Antibody recognition of an excisionase-family DNA-binding protein

The target is a DNA binding domain-containing protein of the excisionase family, from Alphaproteobacteria, and the sequence used here may be one domain of it.

Target sequence: MTDFNKTQSPIAVSPNEAARLAGVGRTTLYAALATGELKSLKIGTRRLIKVTAIHDWLQLNEQRNGG

The site is largely helical, with adjoining loop and strand residues, and mixes nonpolar patches with charged side chains, many of them basic. The binder is an antibody Fv, numbered sequentially along each chain.

Starting design: VH: QVQLVQSGAEVKKPGSSVKVSCKASGYTFDEYHYSWVRQAPGQGLEYLGIIMAEEGEANYNEKFKGRVTITADKSTSTAYMELSSLRSEDTAVYYCAREQGIDGSLYSEKNVWGQGTMVTVSS VL: DVVMTQSPLSLPVTLGQPASISCRSSQSLLGFNGDNVLYWFQQRPGQSPRRLIYKASNRDSGVPDRFSGSGSGTDFTLKISRVEAEDVGVYYCMQKLQLPLTFGQGTKLEIK

The two are predicted to dock like this:
């Protein structure tokens, strides 16, 4: 059964939501932002993280753990 | 011109604290991150922590966690590093450095370091 | 923490001759984009460090083209094609793939 109210995931999320979606703590997420390994952008005063960037970042960490 | 200017040398007693300032000029302060690195006499470089100036979020080297506090004041374009419970082995030159921003800043932009602040801890 | 190991730690060189400094990391520095997040710095006596190379192989603005960086993964090299008197100082590699940022021990280059 398709969830009728789930029309589209957000394209970009806040740092707190990115941490929640990635399953990591806030400290871990901000460390990745500080190094630039997790890409982000600014719109006005808000820092946003594209969902694709979260996936790419998690895939990079999966590769390191698998290797 | 783009530069980071640090506060002057300090002589401190063991157990006290020191707060070093790092004032930016010639560019937009809060578009960058700022790291703090120290160098004991005759020794190599050691990372203390980094701050995302826009967000005010800091990350610390675990070796110094609990003793180091890094802050940024956007209104004065100044980053600060405070080290508490000073010991003689904290005697070092303390540097601030501008890190590239993570929002698409080019790594080819000029690398900027402060001139260093000598902190001497002696009884 | 990522351990960065430089060799040699002392590098006496004859003027005009090449010099080579190795840096090895305890884990791969390859980021998702294929960039190696490895930097080289020069510190002349009494001065602040100066970035020479960013992301393993890119020369910083104003750095002479006799300096070059290479390597990938865990093994990196800084080369000076022809050493000049002004190149005297200590050279450090640094990784920025993950926090804490970590440096190699330094390589002291001097003219013999």
């Amino acid at each position: 059964m398709t969830d009728f109210n789930k029309t589209q995931s957000p394209i970009a999320v806040s740092p707190n939501e990115a941490a929640r979606l990635a399953g990591v703590g806030r400290t871990t997420l901000y460390a990745a932002l500080a190094t630039g390994e997790l890409k982000s952008l600014k719109i006005g005063t808000r820092r946003l993280i594209k969902v694709t960037a979260i996936h790419d970042w998690l895939q990079l960490n999966e590769q390191r753990n698998g290797g | 011109q783009v530069q980071l200017v640090q506060s002057g040398a300090e002589v401190k007693k063991p157990g006290s604290s020191v707060k070093v300032s790092c004032k930016a000029s010639g560019y937009t302060f809060d578009e960058y991150h700022y790291s703090w690195v120290r160098q004991a006499p005759g020794q190599g470089l050691e990372y203390l922590g980094i701050i995302m100036a826009e967000e005010g979020e800091a990350n610390y080297n675990e070796k110094f966690k609990g003793r180091v506090t890094i802050t940024a004041d956007k209104s004065t374009s100044t980053a600060y590093m405070e080290l508490s419970s000073l010991r003689s082995e904290d005697t070092a030159v303390y540097y601030c450095a501008r890190e590239q921003g993570i929002d698409g800043s080019l790594y080819s932009e000029k690398n900027v370091w402060g001139q260093g602040t000598m902190v001497t801890v002696s009884s | 923490d990522v351990v960065m190991t430089q060799s040699p730690l002392s590098l006496p060189v004859t003027l005009g001759q090449p010099a080579s400094i190795s840096c090895r990391s305890s884990q791969s520095l390859l980021g998702f984009n294929g960039d190696n997040v490895l930097y080289w710095f020069q510190q002349r006596p009494g001065q602040s460090p100066r970035r020479l190379i960013y992301k393993a192989s890119n020369r910083d603005s104003g750095v002479p083209d006799r300096f070059s960086g290479s390597g990938s993964g865990t093994d990196f090299t800084l080369k000076i094609s022809r050493v000049e008197a002004e190149d005297v100082g200590v050279y450090y590699c640094m990784q920025k793939l993950q926090l804490p940022l970590t440096f190699g021990q330094g390589t002291k280059l001097e003219i013999k």

All structures and outcomes here come from computational prediction, and none has been confirmed by experiment.

At the start, heavy-chain H33, I50 and M52 gather around target A34, while heavy-chain E54, E55 and E57 form salt bridges with target K42, R47 and R26, respectively. The light chain covers target A31, T35, E37, D56, L60 and R64. Each candidate makes one substitution in the working design, the best variant so far, and is compared with it.

Light-chain L97N changes a CDR-L3 leucine that rests against target E37 and R64. The candidate ranks worse and is set aside. Its complex cannot be modelled reliably, but a plausible reading is that leucine covers the aliphatic stems of these charged residues better than a small polar amide can.

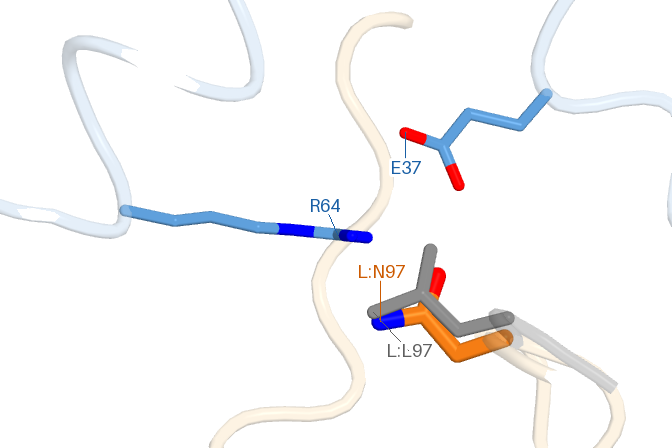
Light-chain L97N is shown with target E37 and R64, with the old side chain in gray, the new one in orange and target residues in blue. In every panel, a dashed line is a polar contact in that particular model; some don't hold up in repeat predictions, and the text doesn't count them.

Heavy-chain N59R replaces a CDR-H2 asparagine that only grazes target T27 and A31. This substitution is predicted to weaken binding, so N59 stays. No dependable pose emerges, though a long arginine may be hard to accommodate beside the target helix.

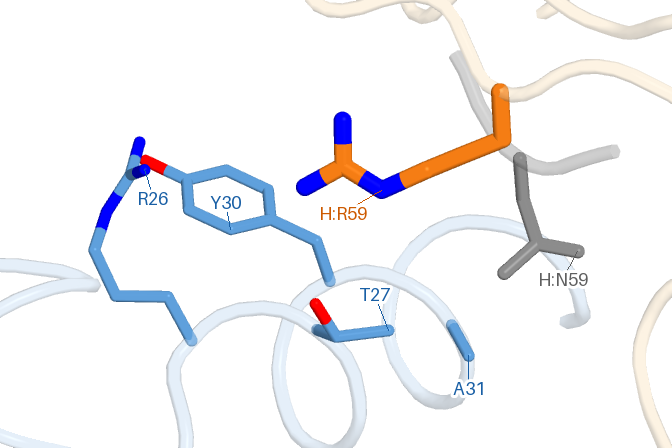
Heavy-chain N59R is shown with target R26, T27, Y30 and A31.

In the same loop, heavy-chain E57D shortens the glutamate that pairs with target R26 and lies against target Y30. The change is expected to hurt and is dropped. The new contacts are uncertain. Since the charge is preserved, the likelier cost is lost reach toward these two residues.

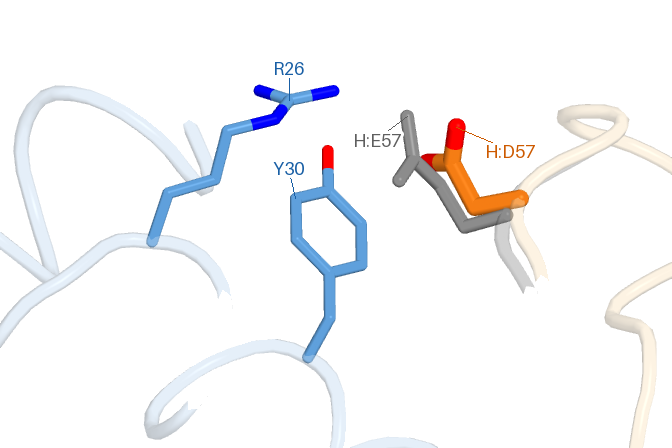
Heavy-chain E57D is laid onto the earlier design's pose beside target R26 and Y30.

Light-chain K96L removes the charge from a CDR-L3 position in marginal contact with target A34 and T35. Predicted affinity falls, and lysine is retained. The model gives no trustworthy arrangement, and the faint original contacts do not explain the loss.

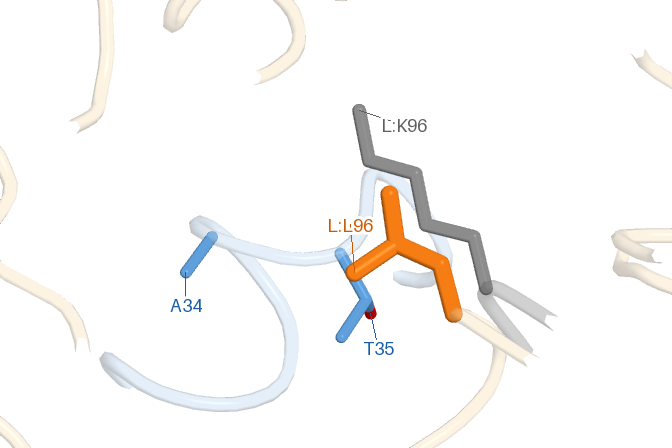
Light-chain K96L appears beside target A34 and T35.

Light-chain G31V adds a branched side chain in CDR-L1, where glycine just brushes target E37, L60 and R64. It is predicted to be harmful and is not kept. The pose is unresolved, but valine may crowd the site or disfavor a backbone shape that glycine allows.

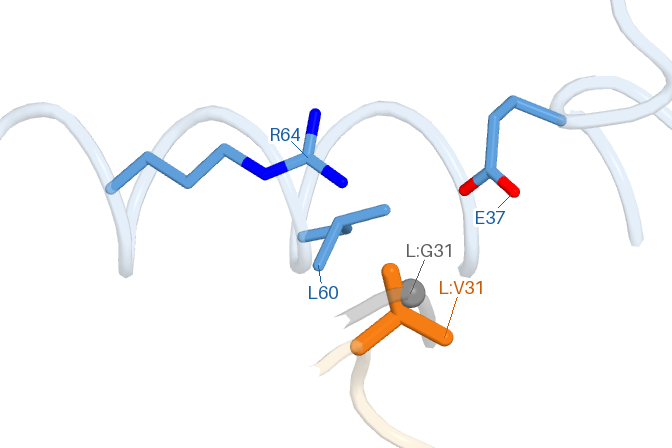
Light-chain G31V is laid onto the earlier design's pose near target E37, L60 and R64.

Heavy-chain H33I exchanges the CDR-H1 histidine that sits against target A34. The ranking is essentially unchanged, and the working design keeps histidine. Isoleucine meets the same alanine, which suggests that this contact depends on covering a methyl group and has little need for the imidazole ring.

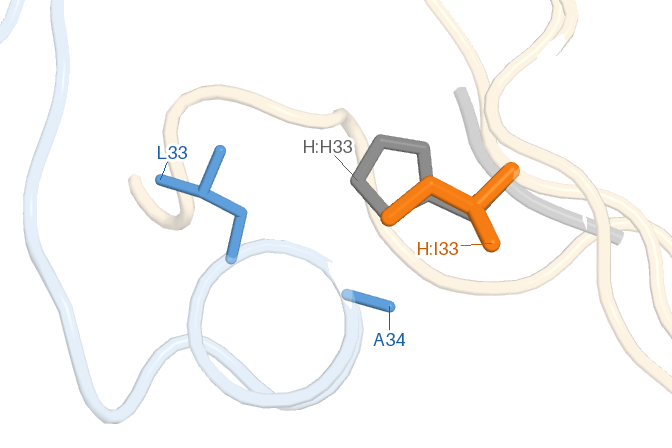
Heavy-chain H33I is shown with target L33 and A34.

Heavy-chain E57G removes the side chain that bridges to target R26 and leans on target Y30. The candidate ranks worse and is discarded. Its geometry is uncertain, but glycine can supply neither side-chain contact and may also loosen the loop. As with aspartate, the position seems to need length.

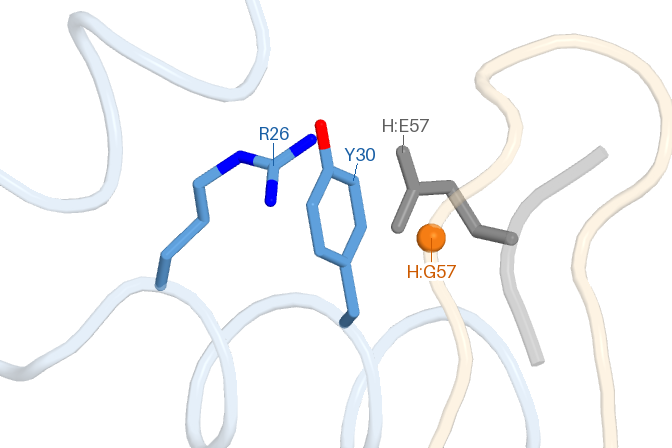
Heavy-chain E57G appears with target R26 and Y30.

Light-chain L99F enlarges a CDR-L3 leucine that covers target A31 and T35. The substitution is predicted to be harmless but offers no advantage, so leucine remains. Phenylalanine keeps both contacts. Heavy-chain N59 now hydrogen-bonds to the backbone of target T27 and meets target A31, and light-chain L101 reaches target T35. Meanwhile, light-chain L30 loses its backbone hydrogen bond to target R64, and light-chain L97 leaves target E37. The gains and losses appear to cancel.

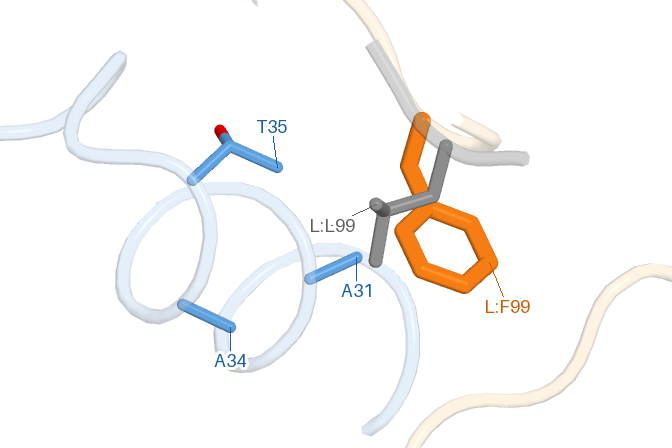
Light-chain L99F is shown against target A31, A34 and T35.

Heavy-chain I50F puts an aromatic ring in place of a CDR-H2 isoleucine that contacts target A34. Binding is predicted to weaken, and isoleucine stays. There is no reliable structure to inspect, but with heavy-chain H33 and M52 around the same alanine, the ring may lack room.

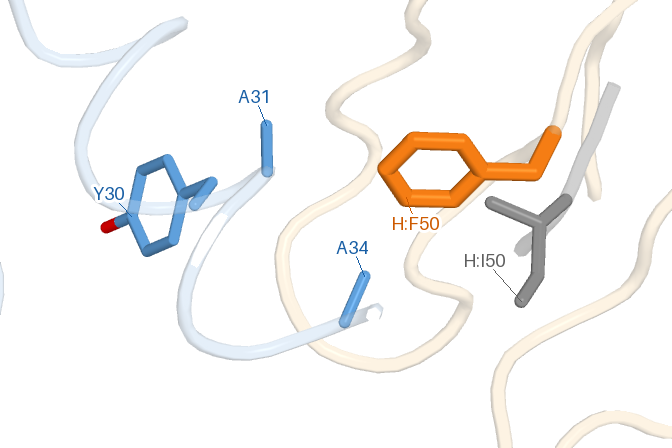
Heavy-chain I50F appears with target Y30, A31 and A34.

Heavy-chain E57R reverses the charge of the glutamate that engages target R26 and Y30. Predicted affinity rises, and this candidate becomes the working design. Arginine still lies against Y30, although it puts a positive charge near R26. Elsewhere, heavy-chain D103 gains a salt bridge to target R47, while heavy-chain M52 and E55 stop packing against that residue.

The original salt bridge to R26 thus seems dispensable. Taken with the aspartate and glycine results, this suggests that a side chain long enough to cover the tyrosine matters more than negative charge. The new pairing at R47 may account for the advantage over glutamate.

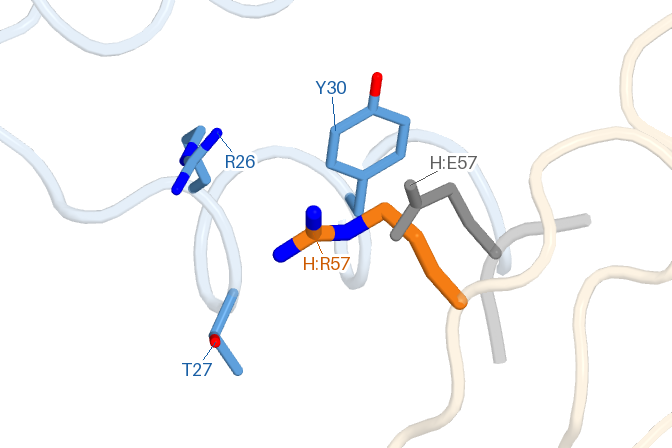
Heavy-chain E57R is shown with target R26, T27 and Y30.

Light-chain F32R alters a CDR-L1 phenylalanine that, in this working design, touches target K39 and L60 and hydrogen-bonds through its own backbone to target E37. The substitution is predicted to be helpful and is carried forward. Arginine keeps that bond and the K39 contact, gives up L60, lies along E37 and adds a hydrogen bond to the backbone of target G36. A long hydrogen-bond donor probably suits this polar loop better than a nonpolar ring, even with the positive K39 nearby.

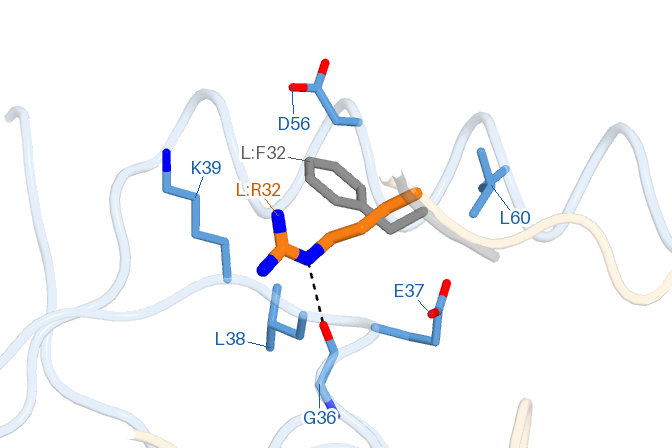
Light-chain F32R appears with target G36, E37, L38, K39, D56 and L60.

Heavy-chain N59Q adds one methylene to the asparagine that skims target T27 and A31. The candidate ranks far worse and is not adopted. Glutamine settles against A31, and the contacts of CDR-H3 shift. Heavy-chain I102 gains a hydrogen bond from its backbone to target R47 but loses target L33, and heavy-chain D103 loses its salt bridge to R47. Those losses probably outweigh the gains. Like the arginine result, this hints that extra length at position 59 disturbs how the antibody sits.

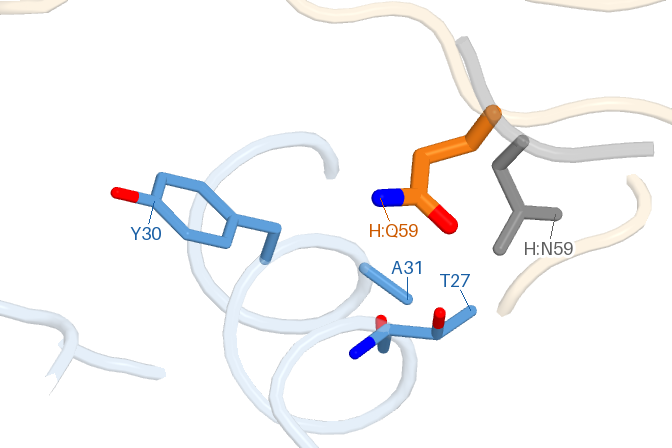
Heavy-chain N59Q is shown beside target T27, Y30 and A31.

Light-chain G31E places an acid at the glycine on the fringe of target E37, L60 and R64. Predicted affinity falls sharply, so glycine stays. The complex cannot be placed with confidence. Repulsion from E37 may contribute, but because neutral valine also ranks worse, limited space or a backbone preference for glycine is the more general explanation.

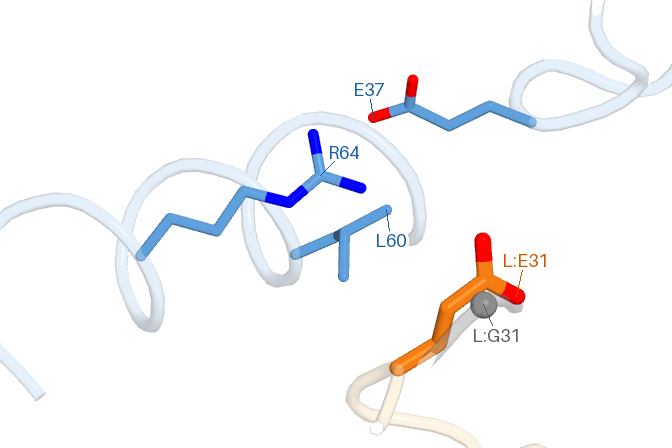
Light-chain G31E appears near target E37, L60 and R64.

Heavy-chain I102F enlarges the CDR-H3 isoleucine lying against target L33 and R47. It is predicted to strengthen binding and joins the working design. Phenylalanine has the same two partners, while heavy-chain E55 loses its salt bridge to R47. The contacts alone do not explain the gain, though a broad ring may cover the leucine more fully and interact favorably with the arginine's positive charge.

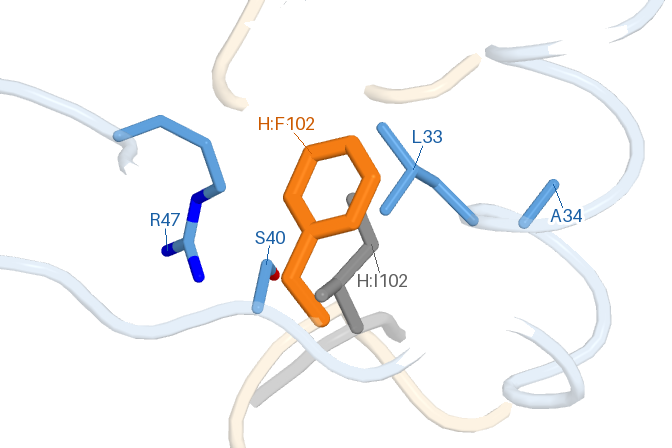
Heavy-chain I102F is shown with target L33, A34, S40 and R47.

Heavy-chain E55K reverses the charge of a CDR-H2 glutamate that now rests only on target Y30. The change is expected neither to help nor to hurt, and glutamate is retained. Lysine lies against target R47 instead, and heavy-chain R57 is no longer close to the like charge of target R26. In this setting, the sign of the charge at position 55 seems to matter little.

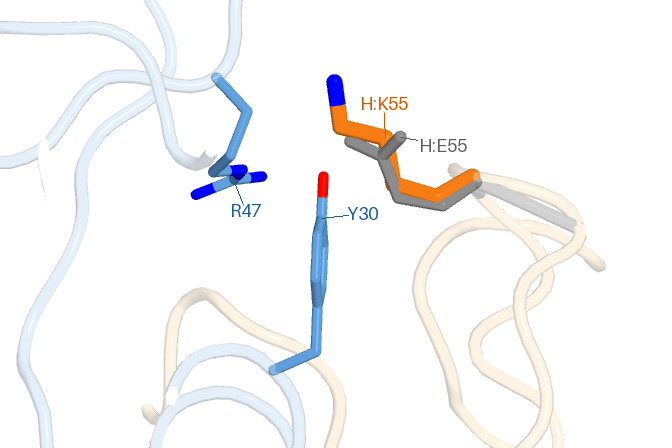
Heavy-chain E55K appears with target Y30 and R47.

The best design of the series combines heavy-chain E57R/I102F with light-chain F32R. It ranks far better than the start, and its interface is predicted with confidence.

Final design: VH: QVQLVQSGAEVKKPGSSVKVSCKASGYTFDEYHYSWVRQAPGQGLEYLGIIMAEEGRANYNEKFKGRVTITADKSTSTAYMELSSLRSEDTAVYYCAREQGFDGSLYSEKNVWGQGTMVTVSS VL: DVVMTQSPLSLPVTLGQPASISCRSSQSLLGRNGDNVLYWFQQRPGQSPRRLIYKASNRDSGVPDRFSGSGSGTDFTLKISRVEAEDVGVYYCMQKLQLPLTFGQGTKLEIK

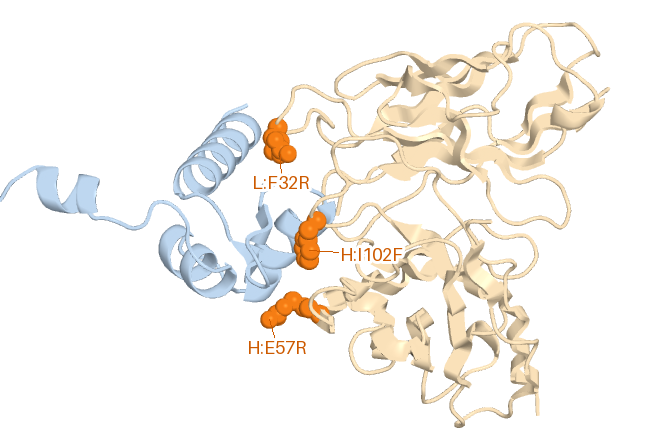
The whole final complex is shown with the target in pale blue, the binder in pale orange and the side chains of heavy-chain E57R/I102F and light-chain F32R as orange spheres.

Against this target, the predictions favor close coverage of the helix around target Y30, L33 and A34, with polar contacts around it. Heavy-chain H33 and M52 cover A34, and a long side chain at heavy-chain 57, arginine being the best tried, lies on Y30. Aromatic heavy-chain F102 meets target L33 and R47, while acidic heavy-chain E54 pairs with target K42 and R47, and heavy-chain D103 with R47, though neither acid is varied here. Light-chain R32 supplies hydrogen bonds to the target loop at G36 and E37, and the backbone of light-chain L30 bonds to target R64. Nonpolar light-chain L97 covers target E37 and R64, and light-chain L99 covers target A31 and T35.

The predictions tolerate isoleucine at heavy-chain 33, lysine at heavy-chain 55 and phenylalanine at light-chain 99. They disfavor shortening heavy-chain 57, a ring at heavy-chain 50 and a small polar residue at light-chain 97. They also caution against treating a faint contact as free space, since heavy-chain N59 and light-chain G31 and K96 hardly meet the target, yet every substitution tried at those positions ranks worse.